Designing a minibinder against UPF0102 protein FE785_08410

The target is UPF0102 protein FE785_08410 from Piscirickettsiaceae, possibly just one domain of it. Its binding site combines a helix face, strands and neighboring loops. All structures here are computed, as is every judgment that a change strengthens, weakens or preserves binding.

Target sequence: MSWFSIHNKRDIGQQKEAQAKQWLSQQGLKIIAENYHCKGGEIDLIAIESNGSFEDTLVFIEVKYRKQNDFGHPSEFVNANKQRHLIHCAQCYLQQHPQYGHYAMRFDVIGYLADAEQPEWIQNAFGI

Starting binder, 63 residues: SELEEFVKFMREKLKGNAGDPEIVKEAIRLYDEFAEKHKDDPEIARELHRRNGLTLYLLAQIN

The two are predicted to dock like this:
């Protein structure tokens, strides 16, 4: 793999995460953390969704990109290992930020497929 | 609605208290009670899990 190819892959990934942040903000989510690292994993984006009167939701977001749709939908790409790592990191985040202990929570996937202009937003992509 | 009143009640119970194991244990008991009462309503079950259940299960694992 050439030096140029390696840099292009990182640029695309960083571009898609930045694009997802901007797109989700346009959908009304408040991005509160990016690239949150915990022991054993990482969460691409963490956001708050406010649904009006009394309820806020803490949203943990995985951003995926695929050149080609060979083997199914983006929601099928969050395998059991990745789900466990995301759940663990969410627990770490909640432990460090107890002010969110009364929030609703969910795990979402933002999927970018090849040349599609809009991402696929799968809310509640998996649970416990 | 009954669901909205329950979710509001649970939010107030946990607000500022999510670090207290006894409060979390009580919240889980109340959650299970409500879920059993509405077990035959799949929309309530789905919304209850999303709005309250996931957070409670994560809180229960914090030691």
């Amino acid at each position: 793999m050439s030096w140029f190819s390696i840099h292009n892959k990182r640029d695309i990934g960083q571009q898609k995460e930045a694009q997802a942040k901007q797109w989700l903000s346009q959908q009304g989510l408040k991005i509160i953390a990016e690239n949150y690292h915990c022991k054993g994993g990482e969460i691409d984006l963490i956001a708050i969704e406010s649904n009006g009167s009394f309820e806020d939701t803490l949203v943990f977001i995985e951003v995926k990109y695929r050149k080609q749709n060979d083997f199914g939908h983006p929601s099928e790409f969050v395998n059991a290992n990745k789900q466990r790592h995301l759940i663990h990191c969410a627990q770490c985040y909640l432990q460090q930020h107890p002010q969110y202990g009364h929030y609703a929570m969910r795990f979402d996937v933002i999927g970018y497929l090849a040349d599609a202009e809009q991402p696929e937003w799968i809310q509640n992509a998996f649970g416990i | 609605s009954e669901l909205e009143e329950f979710v509001k009640f649970m939010r107030e119970k946990l607000k500022g208290n999510a670090g207290d194991p006894e409060i979390v244990k009580e919240a889980i008991r109340l959650y299970d009670e409500f879920a059993e009462k509405h077990k035959d309503d799949p929309e309530i079950a789905r919304e209850l899990h999303r709005r309250n259940g996931l957070t409670l299960y994560l809180l229960a694992q914090i030691n």

The target's helix presents Ala90, Gln91, Leu94 and Gln95, its strands Glu55 and Met105 through Phe107, and its loops Phe54, Pro98, Gly101 through Tyr103, and Ile128. The binder meets them mainly with its third helix, helped by its first helix and the following loop. Each step makes replacements in the parent, meaning the best design so far, and is compared with it.

Say we engineer D20N into the binder. Is the prediction a gain, a loss or no real change in binding?

Result: A loss. The binder's Asp20 sits in a loop without steady target contact, and asparagine removes its charge while keeping its shape. The variant cannot be placed confidently on the target, for reasons the contacts do not reveal. The parent stays.

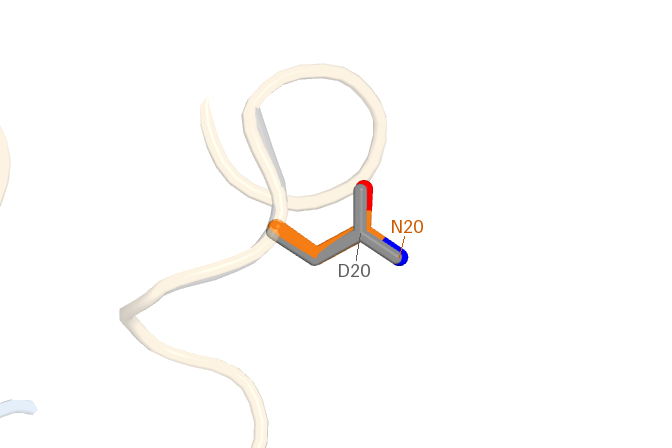
D20N with the variant laid onto the parent's pose, old side chain gray and new orange; target residues, blue in close-ups, are too distant to appear. The close-ups each come from a single predicted structure, whose polar contacts are dashed; the description keeps to bonds found in a majority of the models.

How would you rate E4A for its predicted effect on binding?

Result: Harmful, most likely. Glu4, in the binder's first helix, only grazes the target's Phe54. Alanine suits helices, yet the binding pose is uncertain, which so faint a contact hardly explains. The replacement is dropped.

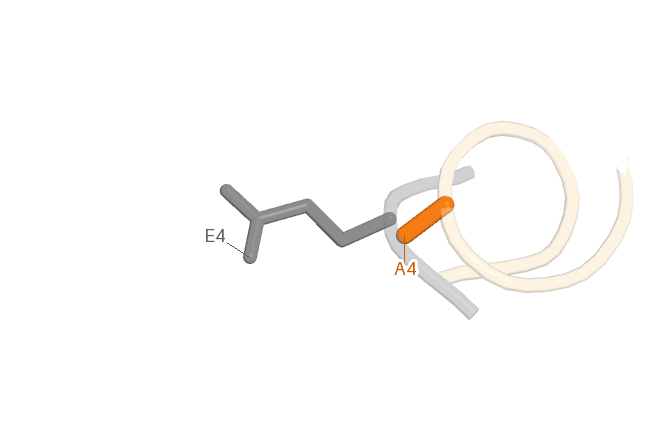
E4A, with no target residue near enough to draw.

Is E5D/E12S/G19T predicted to compromise binding relative to the parent?

Result: Yes, it is. The binder's Glu5 and Glu12, in the first helix, and Gly19, in the loop, have no steady target contacts. Aspartate and serine favor helices less than glutamate does, but the three changes cannot be separated, and the variant has no reliable pose. The parent is retained.

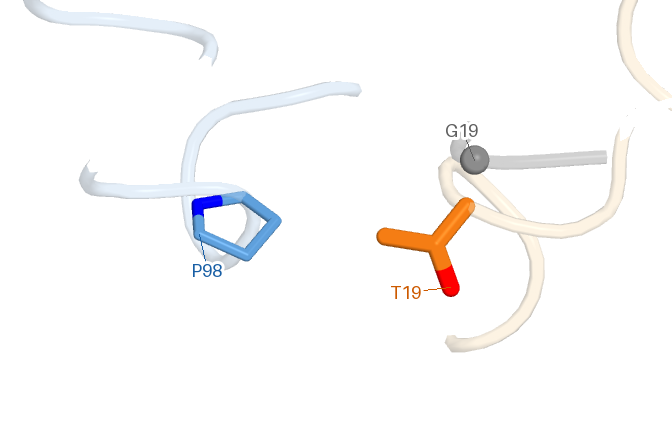
G19T near the target's Pro98.

What is the expected affinity change for R51K/L54F/T55S?

Result: A decrease. In the parent's third helix, Arg51 forms a salt bridge with the target's Glu55, Leu54 rests on its Met105, Phe107 and Ile128, and Thr55 hydrogen-bonds to its Tyr103 backbone while touching Met105. The replacements keep each chemical class but alter reach and shape, and no dependable pose emerges. Any of them could be responsible, and none is kept.

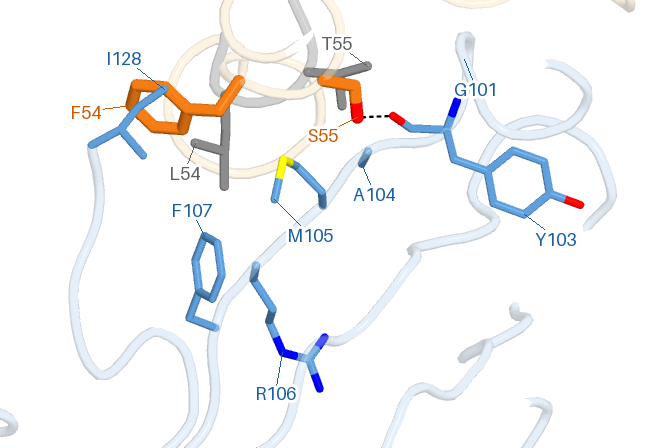
L54F and T55S beside the target's Tyr103, Met105, Phe107 and Ile128.

Say we introduce G19T/L30D/N52F. Should we expect a gain, a loss or no real change in binding?

Result: A large gain. None of these binder positions had steady target contact. Thr19 now brushes the target's Pro98, while Asp30 in the second helix and Phe52 in the third still have none.

Elsewhere, the binder's Arg50 gains a salt bridge to the target's Glu55, Leu54 reaches Arg106, and Leu58 reaches Ala90. The binder's Lys8 and Arg11 stop packing against the target's Phe54, and Leu59 leaves Leu94. This suggests an indirect adjustment of the binder's fold or seating, with no single replacement earning the credit. The variant becomes the parent.

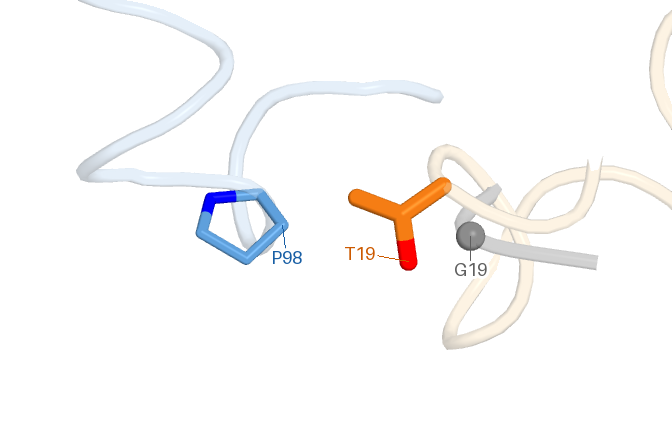
G19T alongside the target's Pro98.

How does L54E rate as a predicted change to binding?

Result: Very harmful, most likely. The binder's Leu54 lies against the target's Met105, Arg106 and Phe107, and with glutamate there is no trustworthy pose. Despite the nearby arginine, putting a charge on this largely nonpolar patch probably costs too much in lost packing and displaced water. Leucine stays.

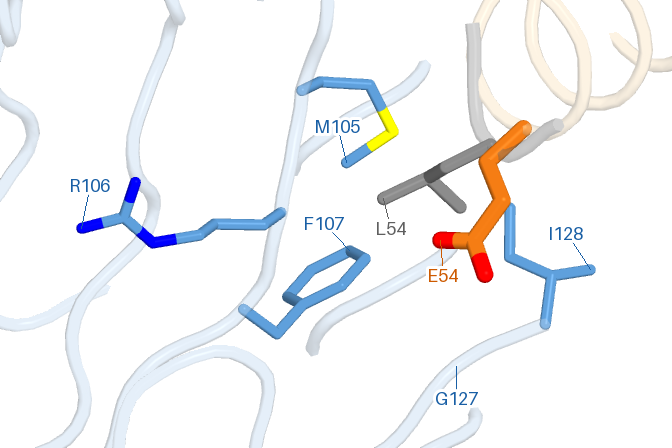
L54E beside the target's Met105, Arg106 and Phe107.

Would R50F/G53S/Y57V be expected to compromise binding?

Result: Yes, severely. In the binder's third helix, Arg50 pairs with the target's Glu55, Gly53 lightly touches its Ile128, and Tyr57 leans on that same isoleucine. Phenylalanine cannot form the salt bridge, serine adds bulk, and valine lacks the ring's reach. The pose is unresolved and the causes are inseparable, so the parent stands.

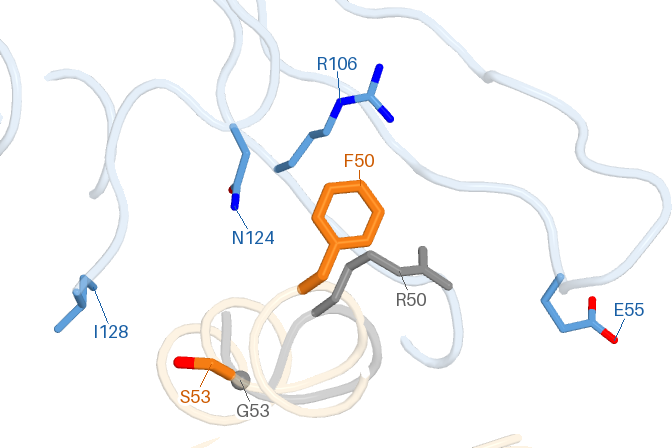
R50F and G53S with the target's Glu55, Arg106 and Ile128.

What affinity change is expected for A18D/L59H/Q61N?

Result: A large decrease. The binder's loop residue Ala18 and third-helix Leu59 both contact the target's Gly101, while Gln61 lies against its Gln91. The variant has no convincing pose. Polar groups may fit poorly against the target's loop, or the shorter asparagine may fall short of its partner. All three are discarded.

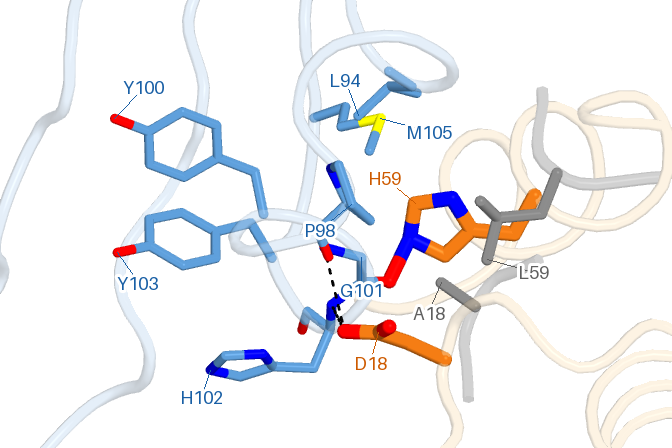
A18D and L59H around the target's Leu94, Pro98 and Gly101.

Suppose we make L14A. Is a gain, a loss or no real change in binding predicted?

Result: A large loss. Leu14, near the end of the binder's first helix, sits against the target's His102. Trimming it to a methyl group leaves the complex without a reliable pose. The leucine probably covers the histidine ring, and may also brace the binder's own helices. It is retained.

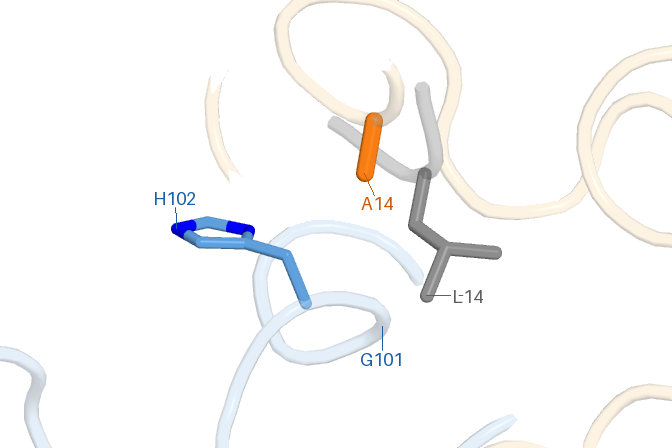
L14A next to the target's Gly101 and His102.

How would you rate the predicted effect of L54E/Q61P/I62Y on binding?

Result: Very harmful, most likely. Besides charging the binder's position 54 again, this puts a helix-breaking proline where Gln61 meets the target's Gln91, and a bulky ring where Ile62 meets its Leu94 and Gln95. No clear pose results. L54E alone already gives a large predicted loss, so little can be learned about the other two. The parent stays.

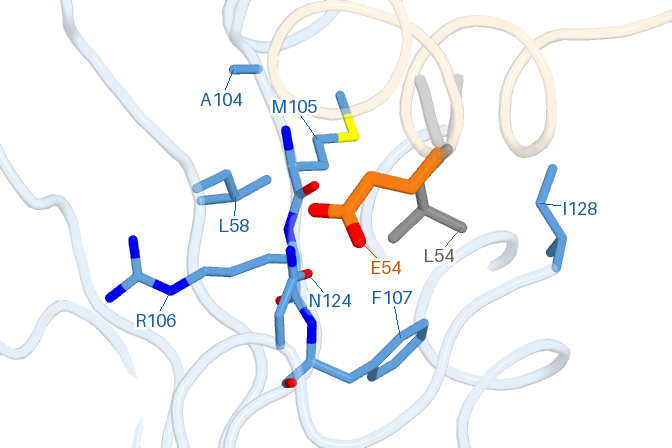
L54E with the variant laid onto the parent's pose, near the target's Met105, Arg106 and Phe107.

Is E5D predicted to compromise binding relative to the parent?

Result: No, it is predicted to improve it. Neither glutamate nor the shorter aspartate at this position in the binder's first helix makes steady target contact, so the interface offers no explanation. E5D belonged to an earlier losing trio, which shows that a group's outcome need not apply to each member. The variant becomes the parent.

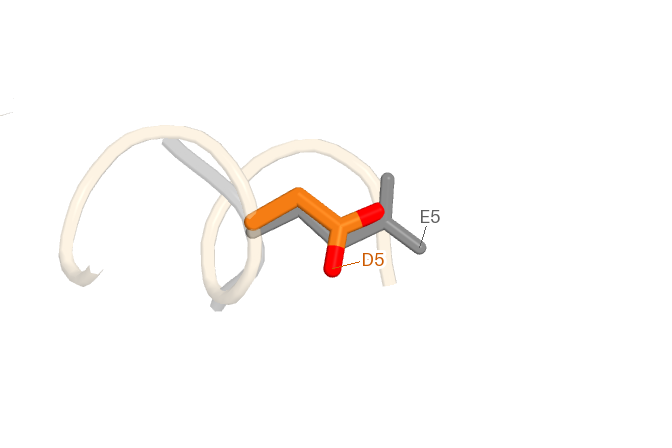
E5D, with no target residue within drawing range.

What is the expected affinity change for Y57D?

Result: A decrease. Aspartate still touches the target's Ile128, as the binder's Tyr57 does. The binder's Arg11 gains packing against the target's His102 and Leu58 against Ile128, but Gln61 loses Gln91. A small charged group is probably a poorer cover for isoleucine than an aromatic ring. Tyrosine stays.

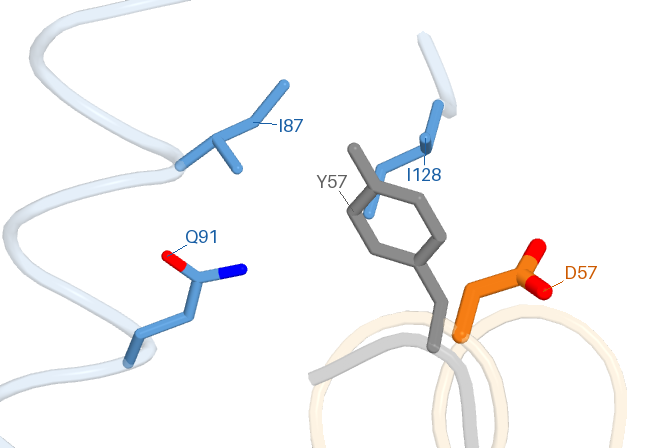
Y57D with the target's Ile87, Gln91 and Ile128.

Say we build in K15N/L58H/I62L. Is the forecast a gain, a loss or no real change in binding?

Result: A large loss. The binder's loop residue Lys15 lies along the target's His102. Its Leu58 fits against Ala90, Gln91 and Leu94 on the target's helix, and Ile62 against Leu94 and Gln95. The variant cannot be positioned with confidence. Polar histidine in that snug spot is a plausible cause, though it is not tested alone. The parent is unchanged.

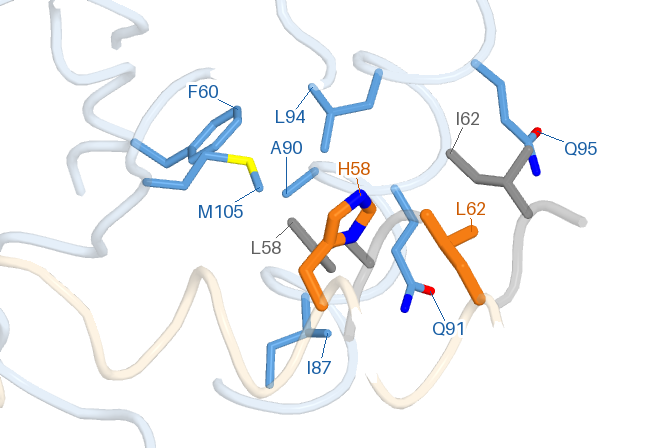
L58H and I62L facing the target's Ala90, Gln91, Leu94 and Gln95.

How does D20N rate for predicted binding in the current parent?

Result: Beneficial, most likely. The binder's position 20 has no steady target contact before or after, but nearby Ala18 shifts from the target's Gly101 to Pro98, hinting that the loop settles differently. The same replacement was unfavorable in the starting design, so its effect appears to depend on the surrounding sequence. It is carried forward.

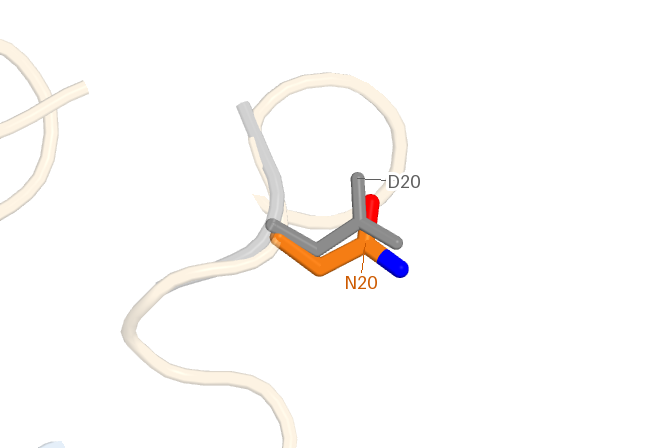
D20N in the current parent, with no target residue close enough to show.

Is S1D/L58I/Q61N expected to compromise binding?

Result: Yes, it is. The binder's position 1 has no steady target contact either way. Ile58 keeps the target's Ala90 and Gln91 but trades Leu94 for Met105 and Phe107, while Asn61 only skims the Gln91 that glutamine lay against. The binder's Tyr57 also picks up the target's Ile87. A looser hold on the target's helix may outweigh the new contacts, though no replacement is isolated. The parent stays.

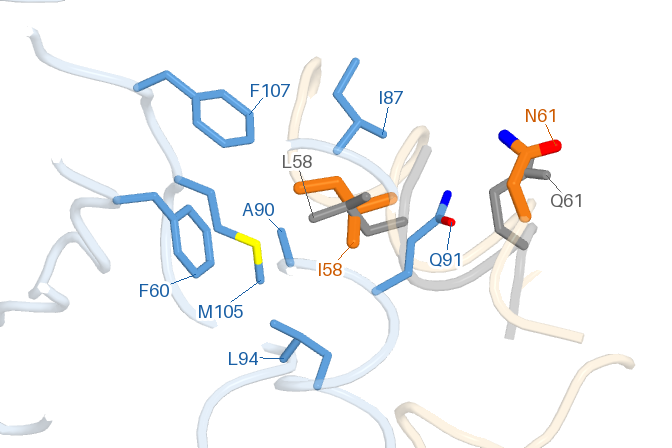
L58I and Q61N among the target's Ala90, Gln91, Leu94, Met105 and Phe107.

What affinity change is expected for Y57R?

Result: A large decrease. Arginine preserves the binder's contact with the target's Ile128, and Leu58 gains Met105 and Ile128. However, the binder's Leu59 and Ile62 both lose the target's Leu94, and Gln61 exchanges packing on Gln91 for a hydrogen bond. With both charges faring worse at position 57, the uncharged ring seems to suit Ile128 and help seat the helix. Tyrosine is kept.

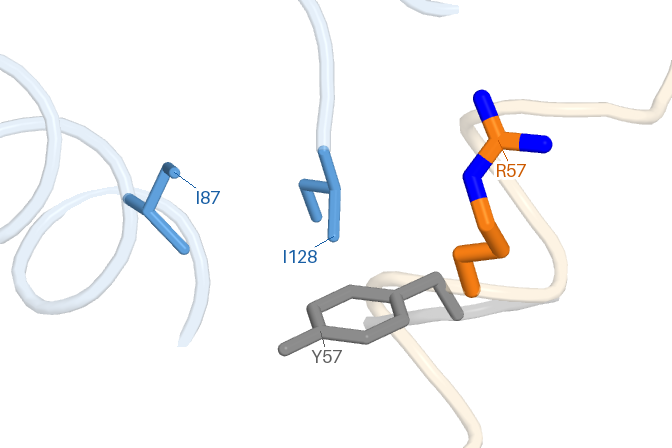
Y57R near the target's Ile87 and Ile128.

Say we engineer L54Q into the binder. Is the prediction a gain, a loss or no real change in binding?

Result: A large loss. Glutamine hydrogen-bonds to the backbones of the target's Met105 and Ile128 and packs against both, but gives up leucine's contacts with Arg106 and Phe107. The binder's Leu58 gains the target's Met105 and Ile128, Ala18 returns from Pro98 to Gly101, and Gln61 loses Gln91. The new hydrogen bonds apparently cannot repay the lost nonpolar fit, so charge is probably not the only problem with L54E. Leucine remains.

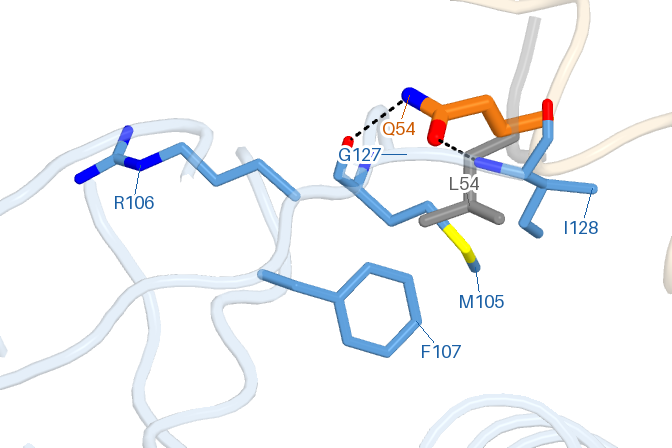
L54Q beside the target's Met105, Arg106, Phe107 and Ile128.

The best design overall carries E5D/G19T/D20N/L30D/N52F. It has a confidently modelled interface and is predicted to bind far better than the start, although none of these five residues makes a firm target contact.

Final sequence: SELEDFVKFMREKLKGNATNPEIVKEAIRDYDEFAEKHKDDPEIARELHRRFGLTLYLLAQIN

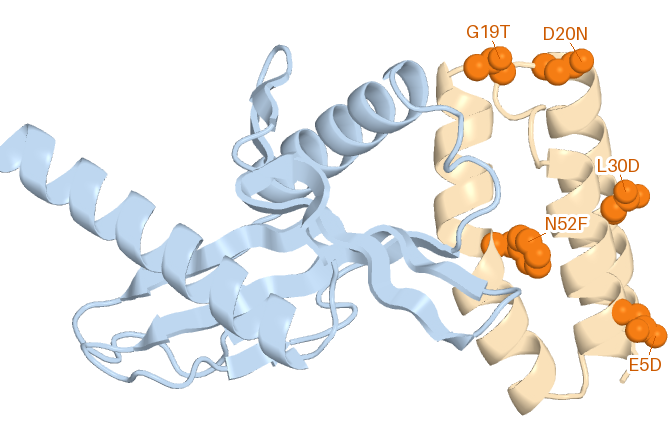
The final complex, target pale blue and binder pale orange, with side chains that differ from the start shown as orange spheres.

For this target, the predictions favor a binder helix with a closely fitted nonpolar face. The clearest preferences, from single replacements, are leucine at binder position 54 against the target's Met105 through Phe107, tyrosine at 57 against Ile128, and leucine at 14 against His102. The binder's Leu58, Leu59, Gln61 and Ile62 cover the target's helix around Gln91 and Leu94. Its Arg50 and Arg51 supply positive charge for the target's Glu55, while Thr55 and Arg11 hydrogen-bond to loop backbone. These further preferences rest on modelled contacts and grouped replacements, so they are less certain.

The predictions disfavor polar side chains at binder position 54, either charge at 57, and shrinking Leu14, even where new contacts appear. They favor preserving the contact face and looking for gains around it, checking each replacement in the sequence where it will be used.